Target, Mini-ribonuclease 3 from Eubacteriaceae bacterium: MEADIIFNSSAVKADMLNPAQLAYIGDAVYEIYIRNYLLSLGICKSSKLQQEAQLLVKAQTQSKALKIITPLLSEDENKIVLRGRNNKHKNKPQNATVEEYNNATGLEALIGYLYLSKQAEKIDEIINEILINLGKDKI

Starting minibinder, 74 residues: DQELEELFRRFEEFRERYGYNSRIFTLVSMLKFLARFLDEAVEEGDKEEARRIARRIRELMRELREAIEEAISQ

The two are predicted to dock like this:
Amino acid sequence: MEADIIFNSSAVKADMLNPAQLAYIGDAVYEIYIRNYLLSLGICKSSKLQQEAQLLVKAQTQSKALKIITPLLSEDENKIVLRGRNNKHKNKPQNATVEEYNNATGLEALIGYLYLSKQAEKIDEIINEILINLGKDKI
Amino acid sequence: DQELEELFRRFEEFRERYGYNSRIFTLVSMLKFLARFLDEAVEEGDKEEARRIARRIRELMRELREAIEEAISQ
Repeated sequence: MEADIIFNSSAVKADMLNPAQLAYIGDAVYEIYIRNYLLSLGICKSSKLQQEAQLLVKAQTQSKALKIITPLLSEDENKIVLRGRNNKHKNKPQNATVEEYNNATGLEALIGYLYLSKQAEKIDEIINEILINLGKDKI
Repeated sequence: DQELEELFRRFEEFRERYGYNSRIFTLVSMLKFLARFLDEAVEEGDKEEARRIARRIRELMRELREAIEEAISQ
């Protein structure tokens, strides 16, 4: 019975959540995508995987990622990002500026929205654009 | 090297003409990250890891070339 009353299939929709709630789930979704991607590279060292995941999910990097993908966003998606950016929090990381933290929250709110809206293809596109721009060219 | 640079140039042309392609874009991002990881393995003196990464890069370059050709011929 856990699923029917606690997990009513129609109870949680992206439109019902405020920006902090969208970012809450988006944080987890973003990290899952990043970790899965790092595993796909074939890197065997657990310490390397953990270090790269931390680097890619930290607020400073997410702020950069938001700037990379902003041209890809629809008007409605950009509104979600803006609402996430304007959400005030008590838990800003010590090592990030307010602007970086706000941008990271905006990105996470968008990812949470897309996830709950079942727009996996858009998430894939966004993640790939981020990673192409954050990857190092061997030249 | 020149071969990898040429593939990235072909990728940019593909993106401009055909737009997003999940497999092609994934392969490109992987090559960019692995190139950095290869440099790091070499700097650390980890020859076994460097060889593994270099083999992976060559494999992915082949896959990228094939993926672009396949996508264009659809």

The site was a mostly helical surface of the target, with Y37, L41, I43, L56, L131 and I132 forming a nonpolar patch bordered by polar and charged residues. The binder laid its second helix, including F25, S29, F33 and F37, along this patch, with further contacts from its other helices and loops.

All structures and binding changes here came from computer predictions, not measurements. Edits refer to binder residues, and each variant was compared with the template, meaning the best design up to that point.

E5W+L34W left predicted affinity about the same. Binder L34 had rested against target L41, and tryptophan kept that contact while adding a hydrogen bond to the L41 backbone. W5 only grazed target I139. Other contacts came and went, including the loss of the salt bridge from binder D46 to target K45, and neither edit was kept.

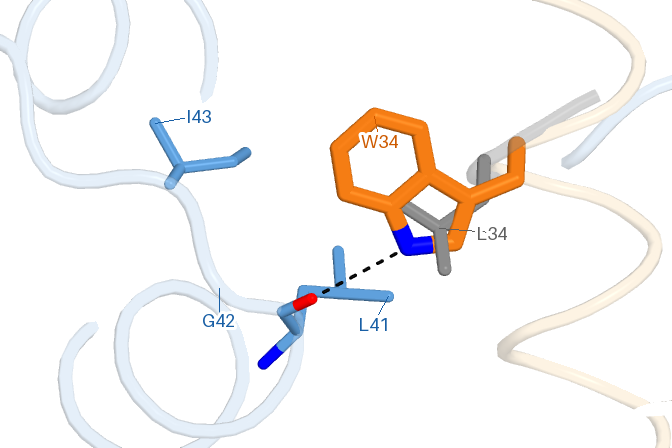
L34W beside target L41, G42 and I43, with the old side chain gray, the new one orange and target residues blue. In every panel, a dashed line is a polar contact in that particular model; the text goes by what most predictions agree on, which may be fewer bonds.

E5R had a neutral predicted effect. Neither glutamate nor arginine made a steady target contact from this spot on the first helix, which probably explains why even a charge reversal went unnoticed.

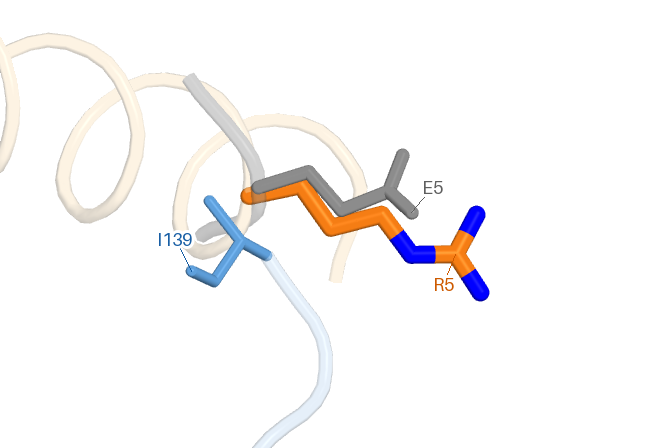
E5R, shown with target I139.

With R36K+D46E, predicted affinity held roughly level. Lysine kept the salt bridge to target E52 without sitting close to the like-charged target K48, as arginine had. In the binder's loop, E46 paired with target K45 just as D46 did. Both edits preserved charge and partner, and the template stayed as it was.

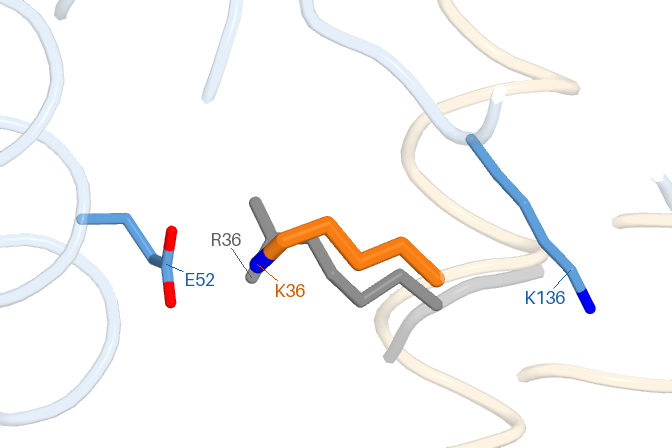
R36K with target E52 and K136.

Predicted affinity fell for S29Q+M30H. Binder S29 had hydrogen-bonded to target Y37 and nestled against Y37, L131 and I132, whereas the longer glutamine retained only L131. Histidine at 30 also gave up Y37, contacting target S40 and L41 instead. Losing Y37 at both positions was a plausible cause, though the blame could not be divided between the edits.

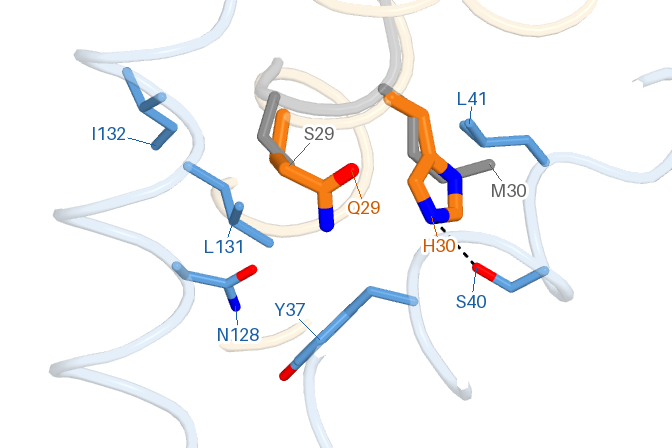
S29Q and M30H among target Y37, S40, L41, N128, L131 and I132.

F25H was expected to hurt binding. Histidine touched the same target residues, N128 and I132, so no missing partner accounted for the drop. Its smaller, more polar ring may simply have been a poorer cover for the nonpolar I132.

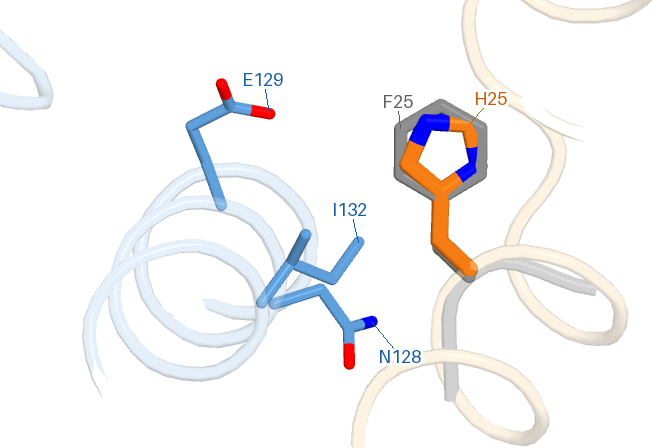
F25H next to target N128, E129 and I132.

L4M made no real difference to predicted affinity. Near the binder's N-terminus, neither side chain held a steady contact with the target, so exchanging one nonpolar residue for another had little to act on.

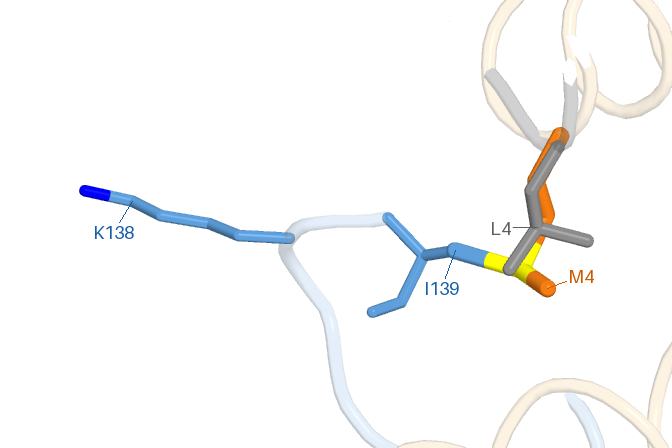
L4M, shown with target K138 and I139.

For E5M+L34H, the predicted effect was again neutral. M5 stayed clear of the target, while H34, like the earlier tryptophan, lay against target L41 and hydrogen-bonded to its backbone. A few contacts elsewhere dropped away, among them binder R56's hydrogen bond to the target S40 backbone. The edits were not carried forward.

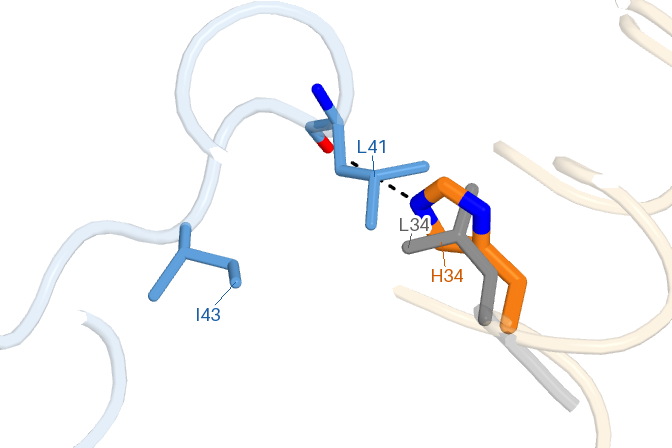
L34H alongside target L41 and I43.

F33Y lowered predicted affinity. Binder F33 sat in a largely nonpolar pocket formed by target Y37, L56, L131, L134 and G135. Tyrosine kept those neighbors and also reached L41 and E52, but its hydroxyl gained no hydrogen bond. Burying a polar group without a partner costs energy, and that may have outweighed the wider contact.

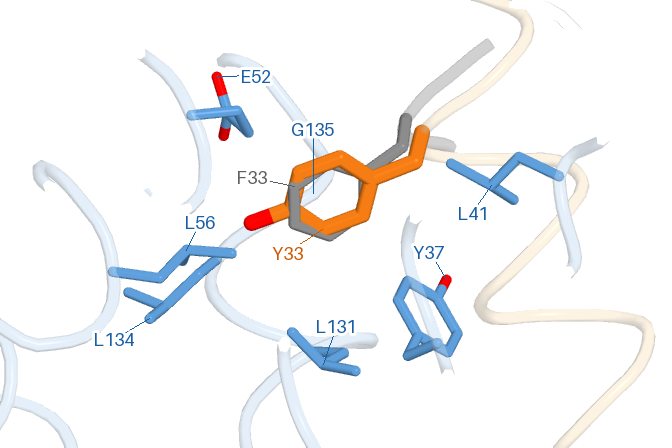
F33Y surrounded by target Y37, L41, E52, L56, L131, L134 and G135.

S29A raised predicted affinity and became the new template. Alanine gave up serine's side-chain hydrogen bond to target Y37 but still fitted against Y37, L131 and I132. Elsewhere, binder Y20 and S22 gained hydrogen bonds to target D124, and binder M30 reached target S40. A methyl group probably suited this tight, greasy spot better than a hydroxyl, and alanine also favors helix formation.

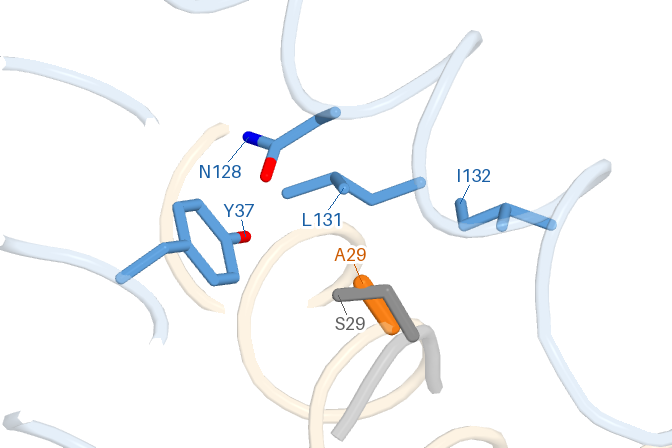
S29A facing target Y37, N128, L131 and I132.

The predicted effect of F37W was negative. Binder F37 lay against target L41, I43, K48 and E52, and tryptophan kept all of these while adding L38. The contacts did not explain the loss, although the larger ring may have fitted less comfortably.

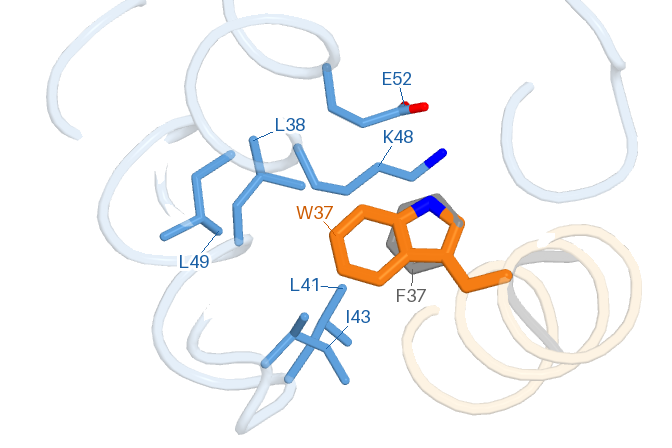
F37W with target L38, L41, I43, K48, L49 and E52.

Predicted affinity fell sharply with F11H+R36V. Binder F11 had leaned on target I132, which histidine only brushed. Valine at 36 touched target K138 but could not replace arginine's salt bridge to target E52. A nonpolar contact and a charge pair suffered together, so either or both could have been responsible.

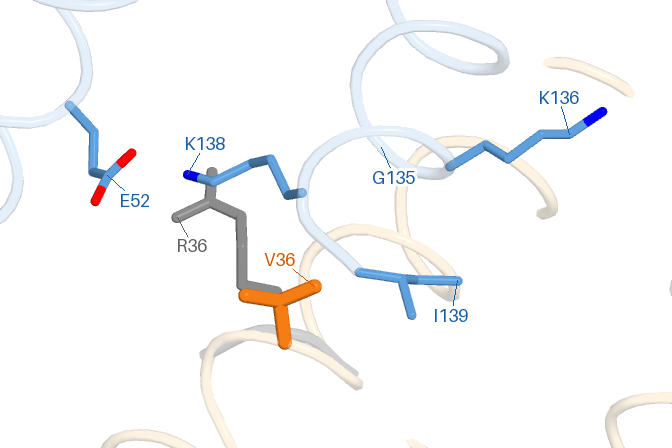
R36V, shown with target E52, G135, K136, K138 and I139.

T26N+F37W gave lower predicted affinity. Asparagine preserved the hydrogen bond from position 26 to target N128. W37 again reached target L38 and this time also hydrogen-bonded to target E52. Since F37W had been unfavorable alone, it was the likelier culprit, and the effect of T26N remained unclear.

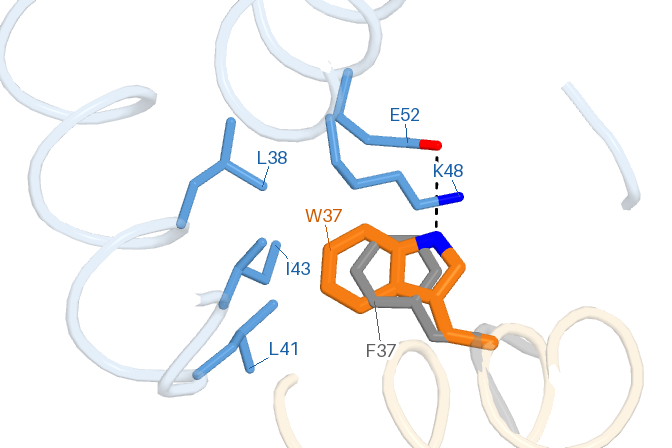
F37W in the T26N+F37W variant, with target L38, L41, I43, K48 and E52.

A29L caused a large decrease in predicted affinity. Leucine touched target Y37, L131 and I132 just as alanine had, but its binder neighbors suffered: V28 and K32 lost target I132, and M30 lost target S40. That pattern suggested a side chain too bulky for the space, propping the helix away from the target.

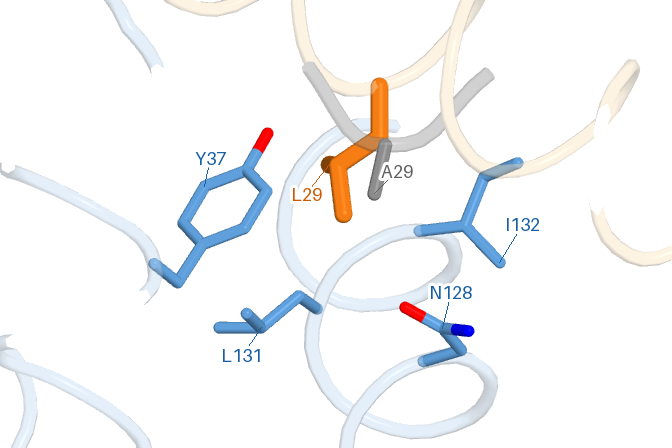
A29L against target Y37, N128, L131 and I132.

With K32Y+I53F, predicted affinity increased, and both edits joined S29A in the template. Tyrosine kept lysine's contacts with target I132 and G135 and extended to K136, while binder E12 gained a salt bridge to that same K136. On the third helix, I53 had touched target I43, but F53 had no steady partner. A broad ring replacing a positive charge near a target lysine was an appealing explanation, though neither edit was tested alone.

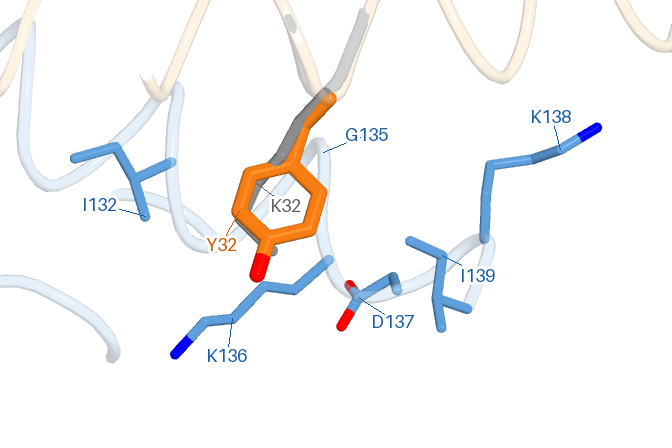
K32Y beside target I132, G135, K136, D137, K138 and I139.

E5V+L34K was expected to weaken binding. V5 made no steady target contact, and K34 met target L41 and its backbone much as tryptophan and histidine had. Binder A29 lost target I132, and binder R56 lost its bond to the target S40 backbone. A full charge beside L41 may have been unwelcome, but valine's modest helix propensity could also have contributed.

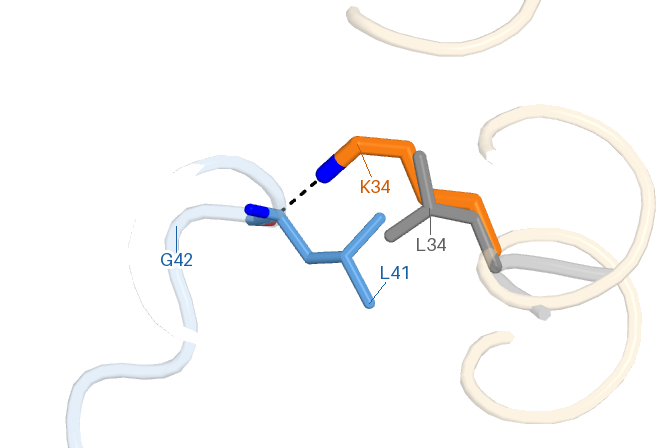
L34K near target L41 and G42.

F11L+E40D had a negative predicted effect. Leucine still touched target I132, and aspartate kept the salt bridge to target K48 while no longer sitting near the like-charged target E52. However, the bridge from binder E12 to target K136 disappeared. That loss or the smaller side chain at 11 might have mattered, but the two edits could not be separated.

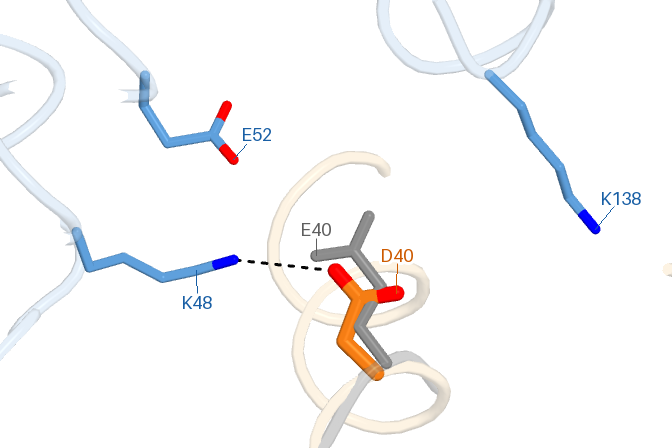
E40D with target K48, E52 and K138.

Predicted affinity was far lower for A29F+E40D. Phenylalanine added target N128 to alanine's neighbors, but the backbones of binder residues 29 and 30 lost their hydrogen bonds to target Y37, and binder Y32 came off target I132. D40 still paired with target K48. Crowding at 29 was the likely problem, given the A29L result, although E40D may have added to it.

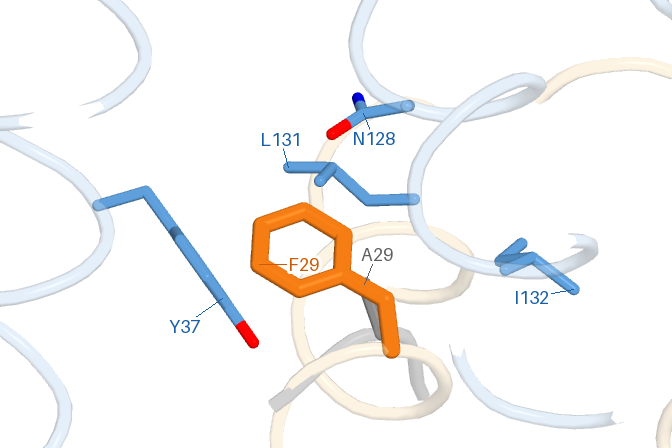
A29F among target Y37, N128, L131 and I132.

F25I decreased predicted affinity. In this template, binder F25 spanned target N128, E129 and I132. Isoleucine no longer reached E129, and binder A29 lost its packing against target Y37. Together with F25H, this suggested that the position needed both a broad, flat ring and a nonpolar surface.

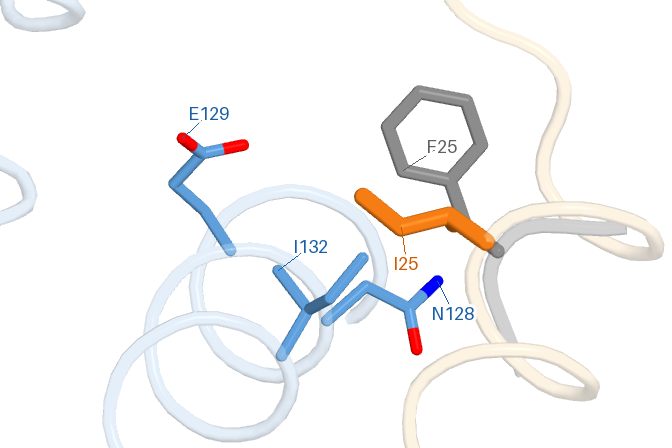
F25I next to target N128, E129 and I132.

F33W+R52M left predicted affinity essentially unchanged. Tryptophan occupied the same target pocket, against Y37, L56, L134 and G135, and hydrogen-bonded to the L131 backbone. Binder R52 had rested on target C44, while methionine only skimmed target G42. Unlike tyrosine's hydroxyl, the indole's polar group apparently found a partner, though the two edits might have offset each other. Neither was kept.

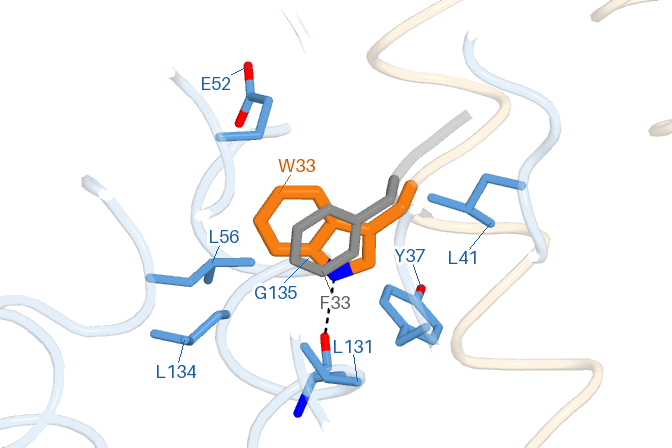
F33W within target Y37, L41, E52, L56, L131, L134 and G135.

The best design overall was S29A+K32Y+I53F, with a confidently modelled interface and much higher predicted affinity than the start: DQELEELFRRFEEFRERYGYNSRIFTLVAMLYFLARFLDEAVEEGDKEEARRFARRIRELMRELREAIEEAISQ

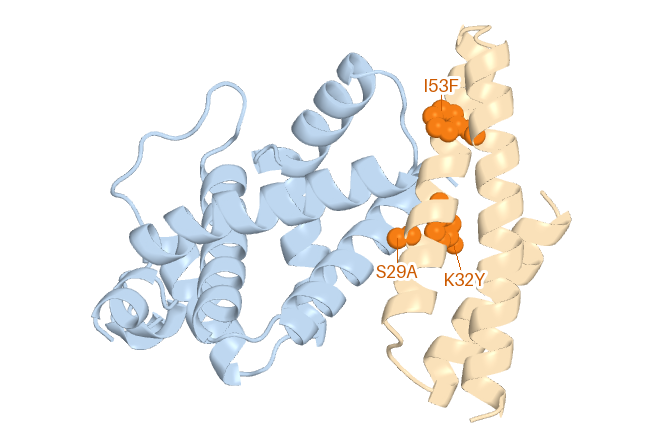
The final complex, with the target pale blue, the binder pale orange and the side chains that differ from the start as orange spheres.

For this target, the predictions favored a helix seated closely on Y37, L131 and I132, with a very small side chain at binder position 29. Alanine did best there, while the leucine and phenylalanine variants were far worse. Around it, they favored phenylalanine at binder 25 over target N128 and I132, at 33 in the nonpolar pocket, and at 37 against target L41 and I43. Tryptophan appeared tolerable at 33 but not at 37. With the weaker evidence of paired edits, they also favored Y32 near target K136, F11 on target I132 and M30 on target Y37.

At the edges, the preferred designs kept a positive residue at binder 36 for target E52, acidic residues at 12, 40 and 46 for target K136, K48 and K45, and hydrogen bonds to target D124 and N128. Binder positions 4 and 5 offered little. The things to avoid, by these predictions, were bulk at 29, an unpartnered hydroxyl at 33, a polar or smaller residue at 25 and possibly lysine at 34, even when the replacement touched as much of the target as before.